Q: The target is the arginine repressor from Pseudonocardiaceae.

Target sequence: MESRMDQRERTEILEAAGFTVLGEAADVHGTTPEAATRSVANLAVRPQIRVDAEADDSVGRTEQAWRDNAEAVGLLAEDGSCYVCITGPGAFELPWALVRPPSRPGFLSGLLERAGSIDVVSIAASGSPVVGLFEEEDENWIINVELPR

Starting minibinder: HFKNPLRIAATVGDKTVNFLEKNKGHFSEKDVRKIRRKISKLLNDQQELSDEELTKRAKDILKSVKKGLKDPDEESEDDLEELIENVEEALAQ

Computed backbone of the complex, before any changes:
Amino acid sequence: MESRMDQRERTEILEAAGFTVLGEAADVHGTTPEAATRSVANLAVRPQIRVDAEADDSVGRTEQAWRDNAEAVGLLAEDGSCYVCITGPGAFELPWALVRPPSRPGFLSGLLERAGSIDVVSIAASGSPVVGLFEEEDENWIINVELPR
Amino acid sequence: HFKNPLRIAATVGDKTVNFLEKNKGHFSEKDVRKIRRKISKLLNDQQELSDEELTKRAKDILKSVKKGLKDPDEESEDDLEELIENVEEALAQ
Repeated sequence: MESRMDQRERTEILEAAGFTVLGEAADVHGTTPEAATRSVANLAVRPQIRVDAEADDSVGRTEQAWRDNAEAVGLLAEDGSCYVCITGPGAFELPWALVRPPSRPGFLSGLLERAGSIDVVSIAASGSPVVGLFEEEDENWIINVELPR
Repeated sequence: HFKNPLRIAATVGDKTVNFLEKNKGHFSEKDVRKIRRKISKLLNDQQELSDEELTKRAKDILKSVKKGLKDPDEESEDDLEELIENVEEALAQ
């Protein structure tokens, strides 16, 4: 039986993938990781960005698309930080991780190797937007959802 | 085999929570907390579940909603029918 992830294991995964882990929060303006995931992972929501997942460089291209989208939608704070939730058994019971993504490429392949998935849900420190990154069959999707203030 | 069990679980959870919030006068607080706990467990367990088990969990959430709904009126019955349809659509992918 696979054990449930705790905060220390998540921090190890994130740091090994190249993130700087700065702290945690139970919610961001009242939005928990579970609530954010329900809003952005919903089957009714459509991606703003779709990346071909069949190419050998698909993970790298997906990471670049995520970085470009994060800048465009204001996901990152002035210090480069945002809140994230990664997948794993029990992951959505954990608080948000406050992280700074590395400037050097490779964090998404690191997450794939260490967490087994590229799936990431993020929220801006202001409480909006929520950004979802999800592996689909032939594509990787980046979905932005604005939440009420 | 479900392509994206996370999105199925999230859809079931979101639609159910919205239904409960819209119809909160028709539920006890205890029943709302029980149903929300089942949703949270579904979301946290989904990647370990087979398609059959995920389906059973989603349908169990619907059963709990149906059982907990008190004094339904036309609007709450219409909302429940919509919830059931949305959950079945999510499970059909």

All structures and binding effects here come from computation, not experiment. What does A10I/G13W do in the binder's first helix?

A: It is predicted to be deleterious. Binder A10 originally rests against target A41, and G13 just grazes target R38. The mutant has no reliably modelled placement, so its contacts are unknown. The larger side chains may crowd the interface, but neither can be blamed alone. The start remains the running best.

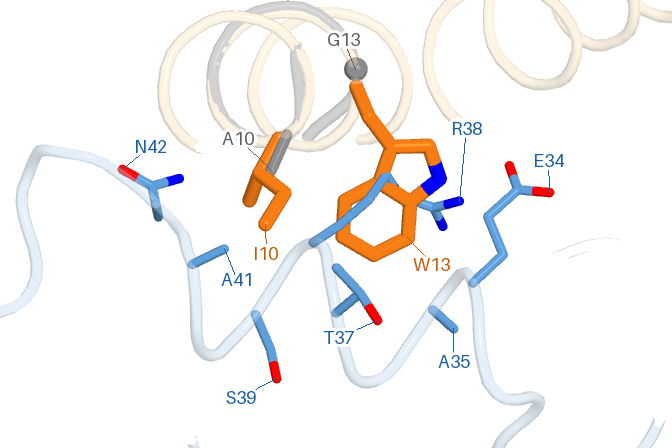
A10I/G13W overlaid on the earlier pose near target R38 and A41, with old side chains gray, new ones orange and target residues blue. Only one of the repeated predictions is pictured each time, with dashes for its possible hydrogen bonds; a bond that most other predictions lack is treated as absent in the text.

Q: What about G13S/D45N?

A: Predicted binding is weaker, and the binder's placement is again uncertain. Serine adds a small side chain near target R38, while D45N, in helix 2, removes the charge behind a salt bridge to target R4. Either could be responsible, and neither is kept.

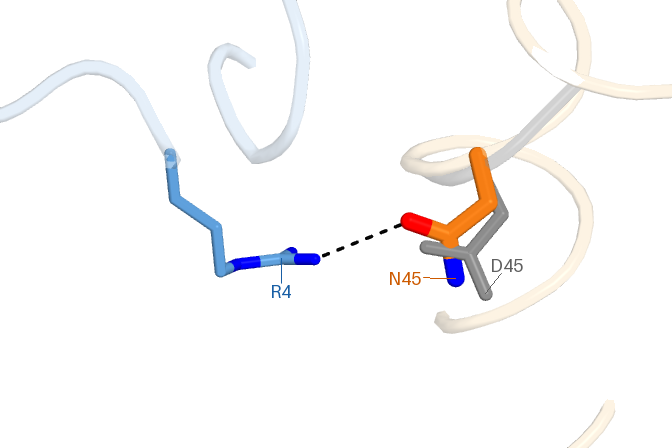
D45N beside target R4.

Q: And G13E alone?

A: This design is a poorer predicted binder than the start. Glutamate could in principle pair with target R38, yet no dependable complex emerges. Every design replacing binder G13 loses ground, which suggests little room there, though only this one isolates the position. Glycine stays.

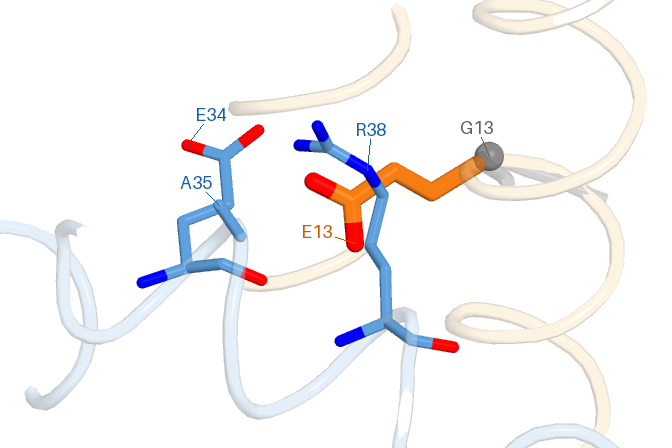
G13E overlaid on the earlier pose near target E34, A35 and R38.

Q: How does P5K/E85K fare?

A: Predicted binding is improved, making it the running best. Neither position 5 in helix 1 nor position 85 in helix 4 consistently touches the target, before or after. Elsewhere, binder F2 now meets target E135, and binder K3 gains a salt bridge to target D119 and a hydrogen bond to the E135 backbone. Binder N4 loses its hydrogen bond to target E136, while binder L6 and R7 lose packing against target F92 and A41, respectively. Added positive charge may suit this acidic target, or removing proline may alter the start of the helix, but the two mutations cannot be separated.

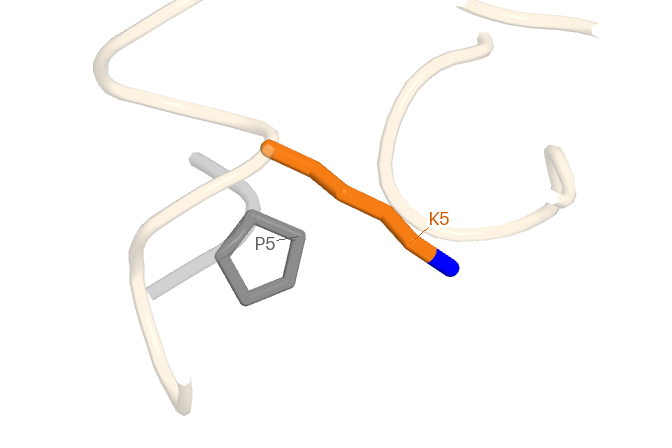
P5K, with no target residue near enough to draw.

Q: What does F2L do on that background?

A: It reduces predicted binding, so F2 stays. This helix 1 phenylalanine lies against target E135, whereas leucine finds no lasting contact. Binder K3 also loses its hydrogen bond to the E135 backbone, although R7 regains packing against target A41. The broad ring may help seat this end of the helix.

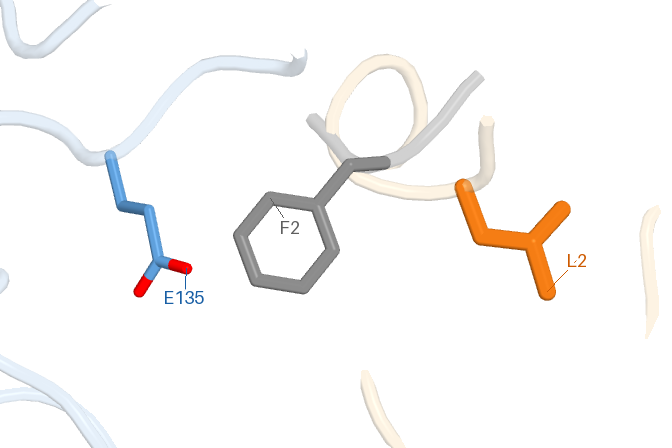
F2L beside target E135.

Q: What happens with R7I?

A: Predicted binding is much weaker. In the running best, R7 reaches from helix 1 to hydrogen-bond with the backbone of target A41, lie against target L43 and W141, and form a salt bridge with target E136. With isoleucine, the binder cannot be placed reliably. A short, branched hydrocarbon lacks arginine's reach and hydrogen-bond donors, which probably explains the loss.

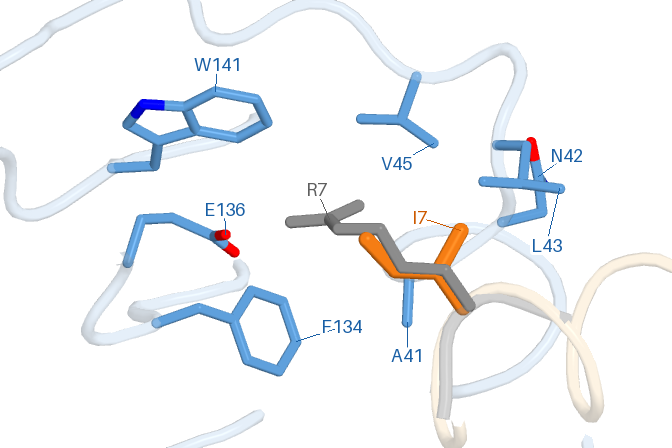
R7I overlaid on the earlier pose among target A41, L43, E136 and W141.

Q: And D14W, further along that helix?

A: It is a poorer predicted binder and is dropped. Binder D14 only brushes target R38 and N42, while tryptophan presses against both. Some contacts appear elsewhere, including a hydrogen bond from binder N44 to target E34, but binder F2 leaves target E135 and binder L43 leaves target R38. The added surface may not make up for losing a negative charge beside that arginine.

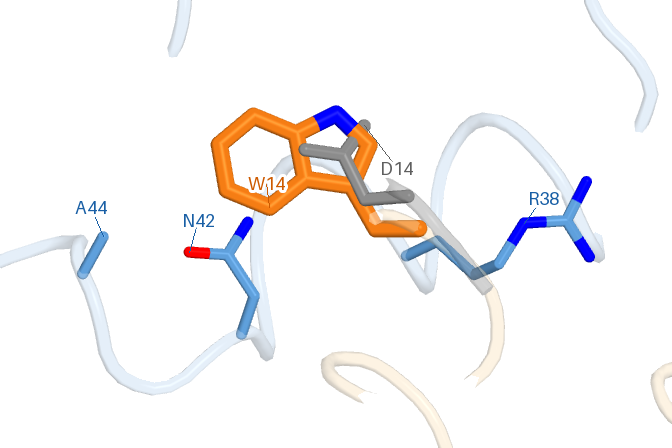
D14W with target R38, N42 and A44.

Q: What about the charge reversal R37E in helix 2?

A: It is predicted to be beneficial and joins P5K/E85K in the running best. Neither side chain holds a contact with the target. Binder L6 and R7 recover their packing against target F92 and A41, and the binder N44 backbone gains a hydrogen bond to target R4. Binder F2 loses its contact with target E135, and binder E48 no longer sits near the similarly charged target E2. An indirect electrostatic effect is possible, but the contacts do not establish a cause.

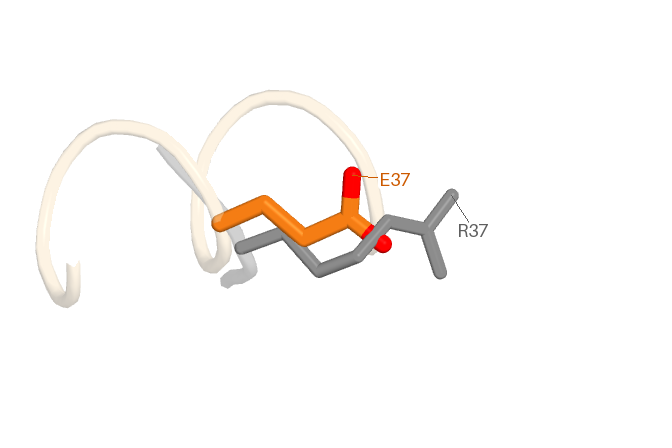
R37E, with no target residue within drawing distance.

Q: How does D14E compare with that design?

A: Predicted binding is stronger, and the mutation is carried forward. Binder D14 now lies against target R38; glutamate keeps that contact and adds a salt bridge. Its extra methylene probably brings the carboxylate within reach of the arginine's charged tip. The gain comes even though binder N44 loses its bond to target R4 and binder E48 is again near target E2.

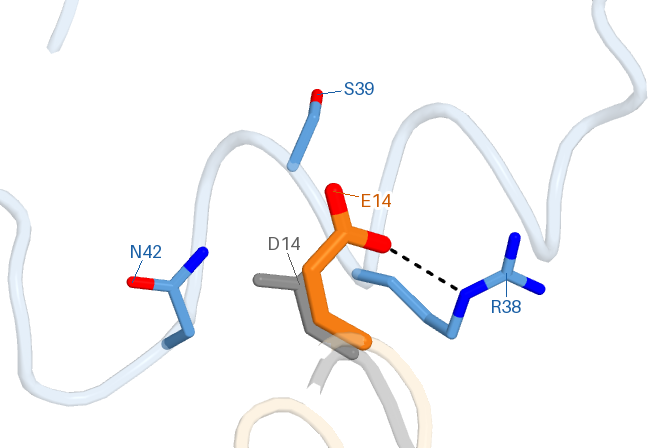
D14E with target R38, S39 and N42.

Q: What does L6A do?

A: Predicted binding is greatly reduced. Binder L6, in helix 1, nestles against target A41 and F134. Alanine maintains neither contact, and the neighboring R7 also loses its packing against target A41. Leucine seems to cover a hydrophobic patch that a methyl group cannot, so it stays.

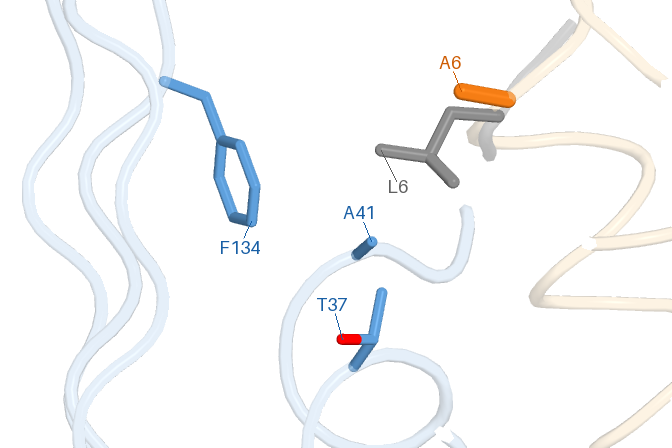
L6A near target T37, A41 and F134.

Q: What about E14W?

A: It is predicted to be strongly deleterious. Tryptophan spreads over target R38, S39 and N42 but gives up the salt bridge to R38. Binder L43 trades its contact with target R38 for target T37, and binder N44 gains a hydrogen bond to target E34. Together with D14W and D14E, this suggests that a well-placed negative charge matters more here than contact area. The binder keeps E14.

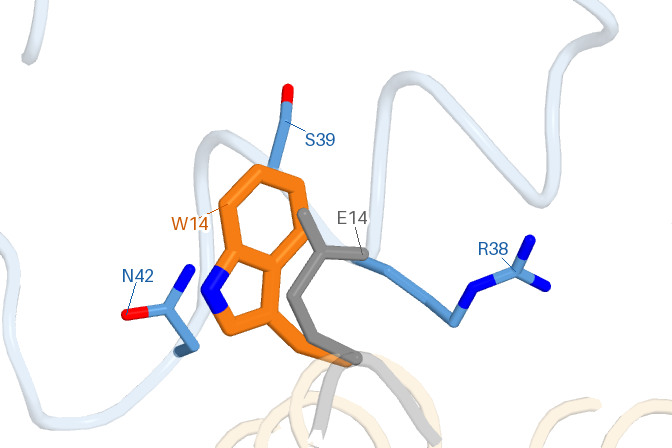
E14W beside target R38, S39 and N42.

Q: And R7E?

A: This design is a far poorer predicted binder, with no trustworthy placement on the target. In the running best, R7 hydrogen-bonds to the backbone of target A41, N42, L43 and V45, and rests against target A41, L43 and W141. Target R46 is nearby, so a negative charge might seem attractive. However, a carboxylate cannot donate hydrogen bonds to backbone carbonyls, and those bonds probably matter more.

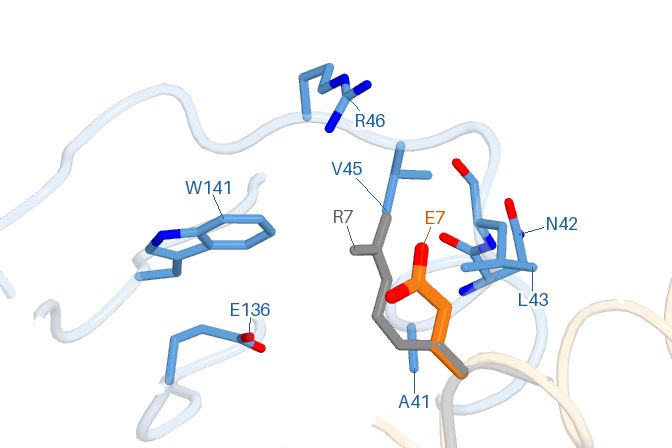
R7E overlaid on the earlier pose among target A41, N42, L43, V45 and R46.

Q: How does L43F/N44V in the binder's second helix fare?

A: Predicted binding is much weaker, so neither is kept. Binder L43 touches target E34, R38 and F92; phenylalanine retains these and adds target T37. Binder N44 lies against target G90, F92 and E93, hydrogen-bonds to the backbone of target A91 and F92, and bonds through its own backbone to that of G90. Valine keeps only the E93 contact. Losing this polar network is a plausible cause, although the phenylalanine may contribute too.

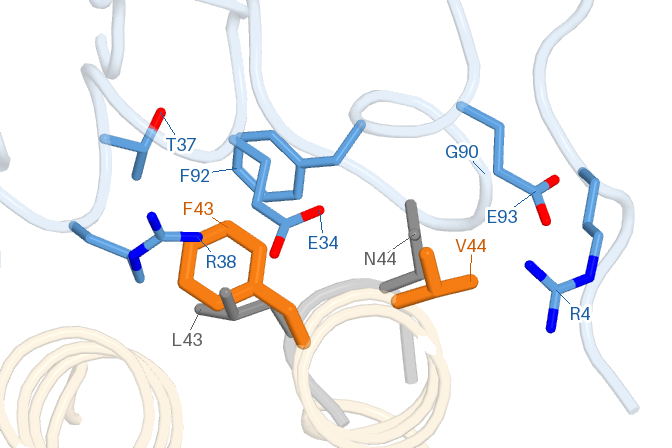
L43F/N44V with target E34, T37, R38, G90, F92 and E93.

Q: What happens with R7W?

A: It sharply reduces predicted binding. Tryptophan contacts target A41, N42, L43, F134, W141 and I143 and hydrogen-bonds to target E136, but arginine's bonds to the target backbone disappear. With isoleucine and glutamate also faring badly, the site appears to need a long side chain tipped with hydrogen-bond donors. R7 stays.

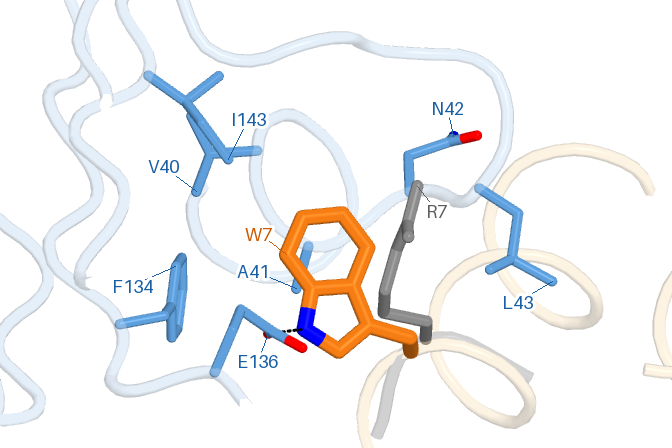
R7W among target A41, N42, L43, F134, E136 and I143.

Q: And K30E/V32A?

A: Predicted binding is essentially unchanged, and the running best stands. These helix 2 positions have no persistent target contact in either design. Binder R36 is no longer close to the positive charge of target R38, but that brings no evident benefit.

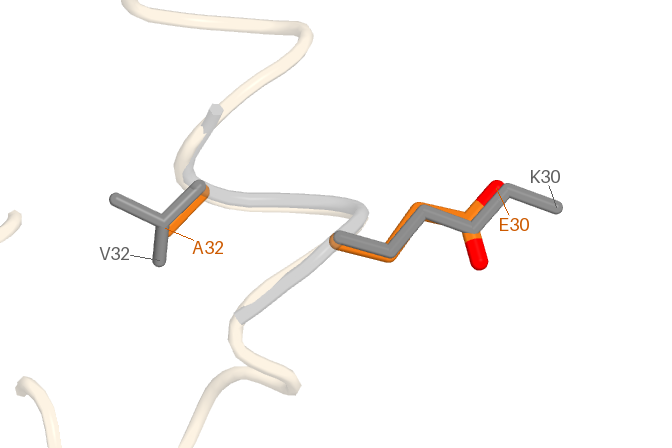
K30E/V32A, with no target residue close enough to show.

Q: Which design is best overall?

A: The one carrying P5K/D14E/R37E/E85K. It is a far better predicted binder than the start, and its interface is modelled with confidence.

Its sequence: HFKNKLRIAATVGEKTVNFLEKNKGHFSEKDVRKIREKISKLLNDQQELSDEELTKRAKDILKSVKKGLKDPDEESEDDLEELIKNVEEALAQ

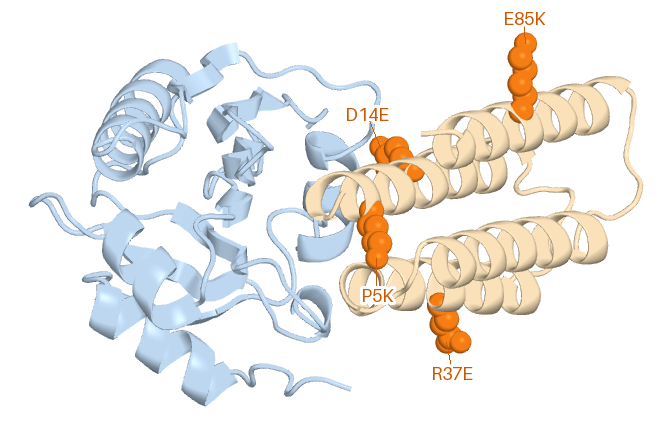
The final complex, with the target pale blue, the binder pale orange and the P5K/D14E/R37E/E85K side chains as orange spheres.

Q: What does this target want from a binder?

A: The predictions favor an interface carried by helices 1 and 2. On helix 1, they favor arginine at 7 to bond with the target backbone around A41 to V45, leucine at 6 to cover target A41 and F134, and glutamate at 14 to pair with target R38. Binder T11 also hydrogen-bonds to the backbone of target L43, though no mutation probes it. Glycine is preferred at 13, and possibly a small residue at 10.

On helix 2, they favor keeping binder L43 against target E34, R38 and F92, binder N44 bonded to the target backbone from G90 to F92, and binder D45 paired with target R4, although that evidence comes from double mutations. Away from direct contact, they favor the binder's K5/K85 pair and E37, for uncertain reasons.

They disfavor replacing binder R7, trimming L6 to alanine, swapping F2 for leucine, and trading hydrogen bonds or a salt bridge for bulk: tryptophan at 7 or 14 touches more of the target, yet predicted binding is weaker.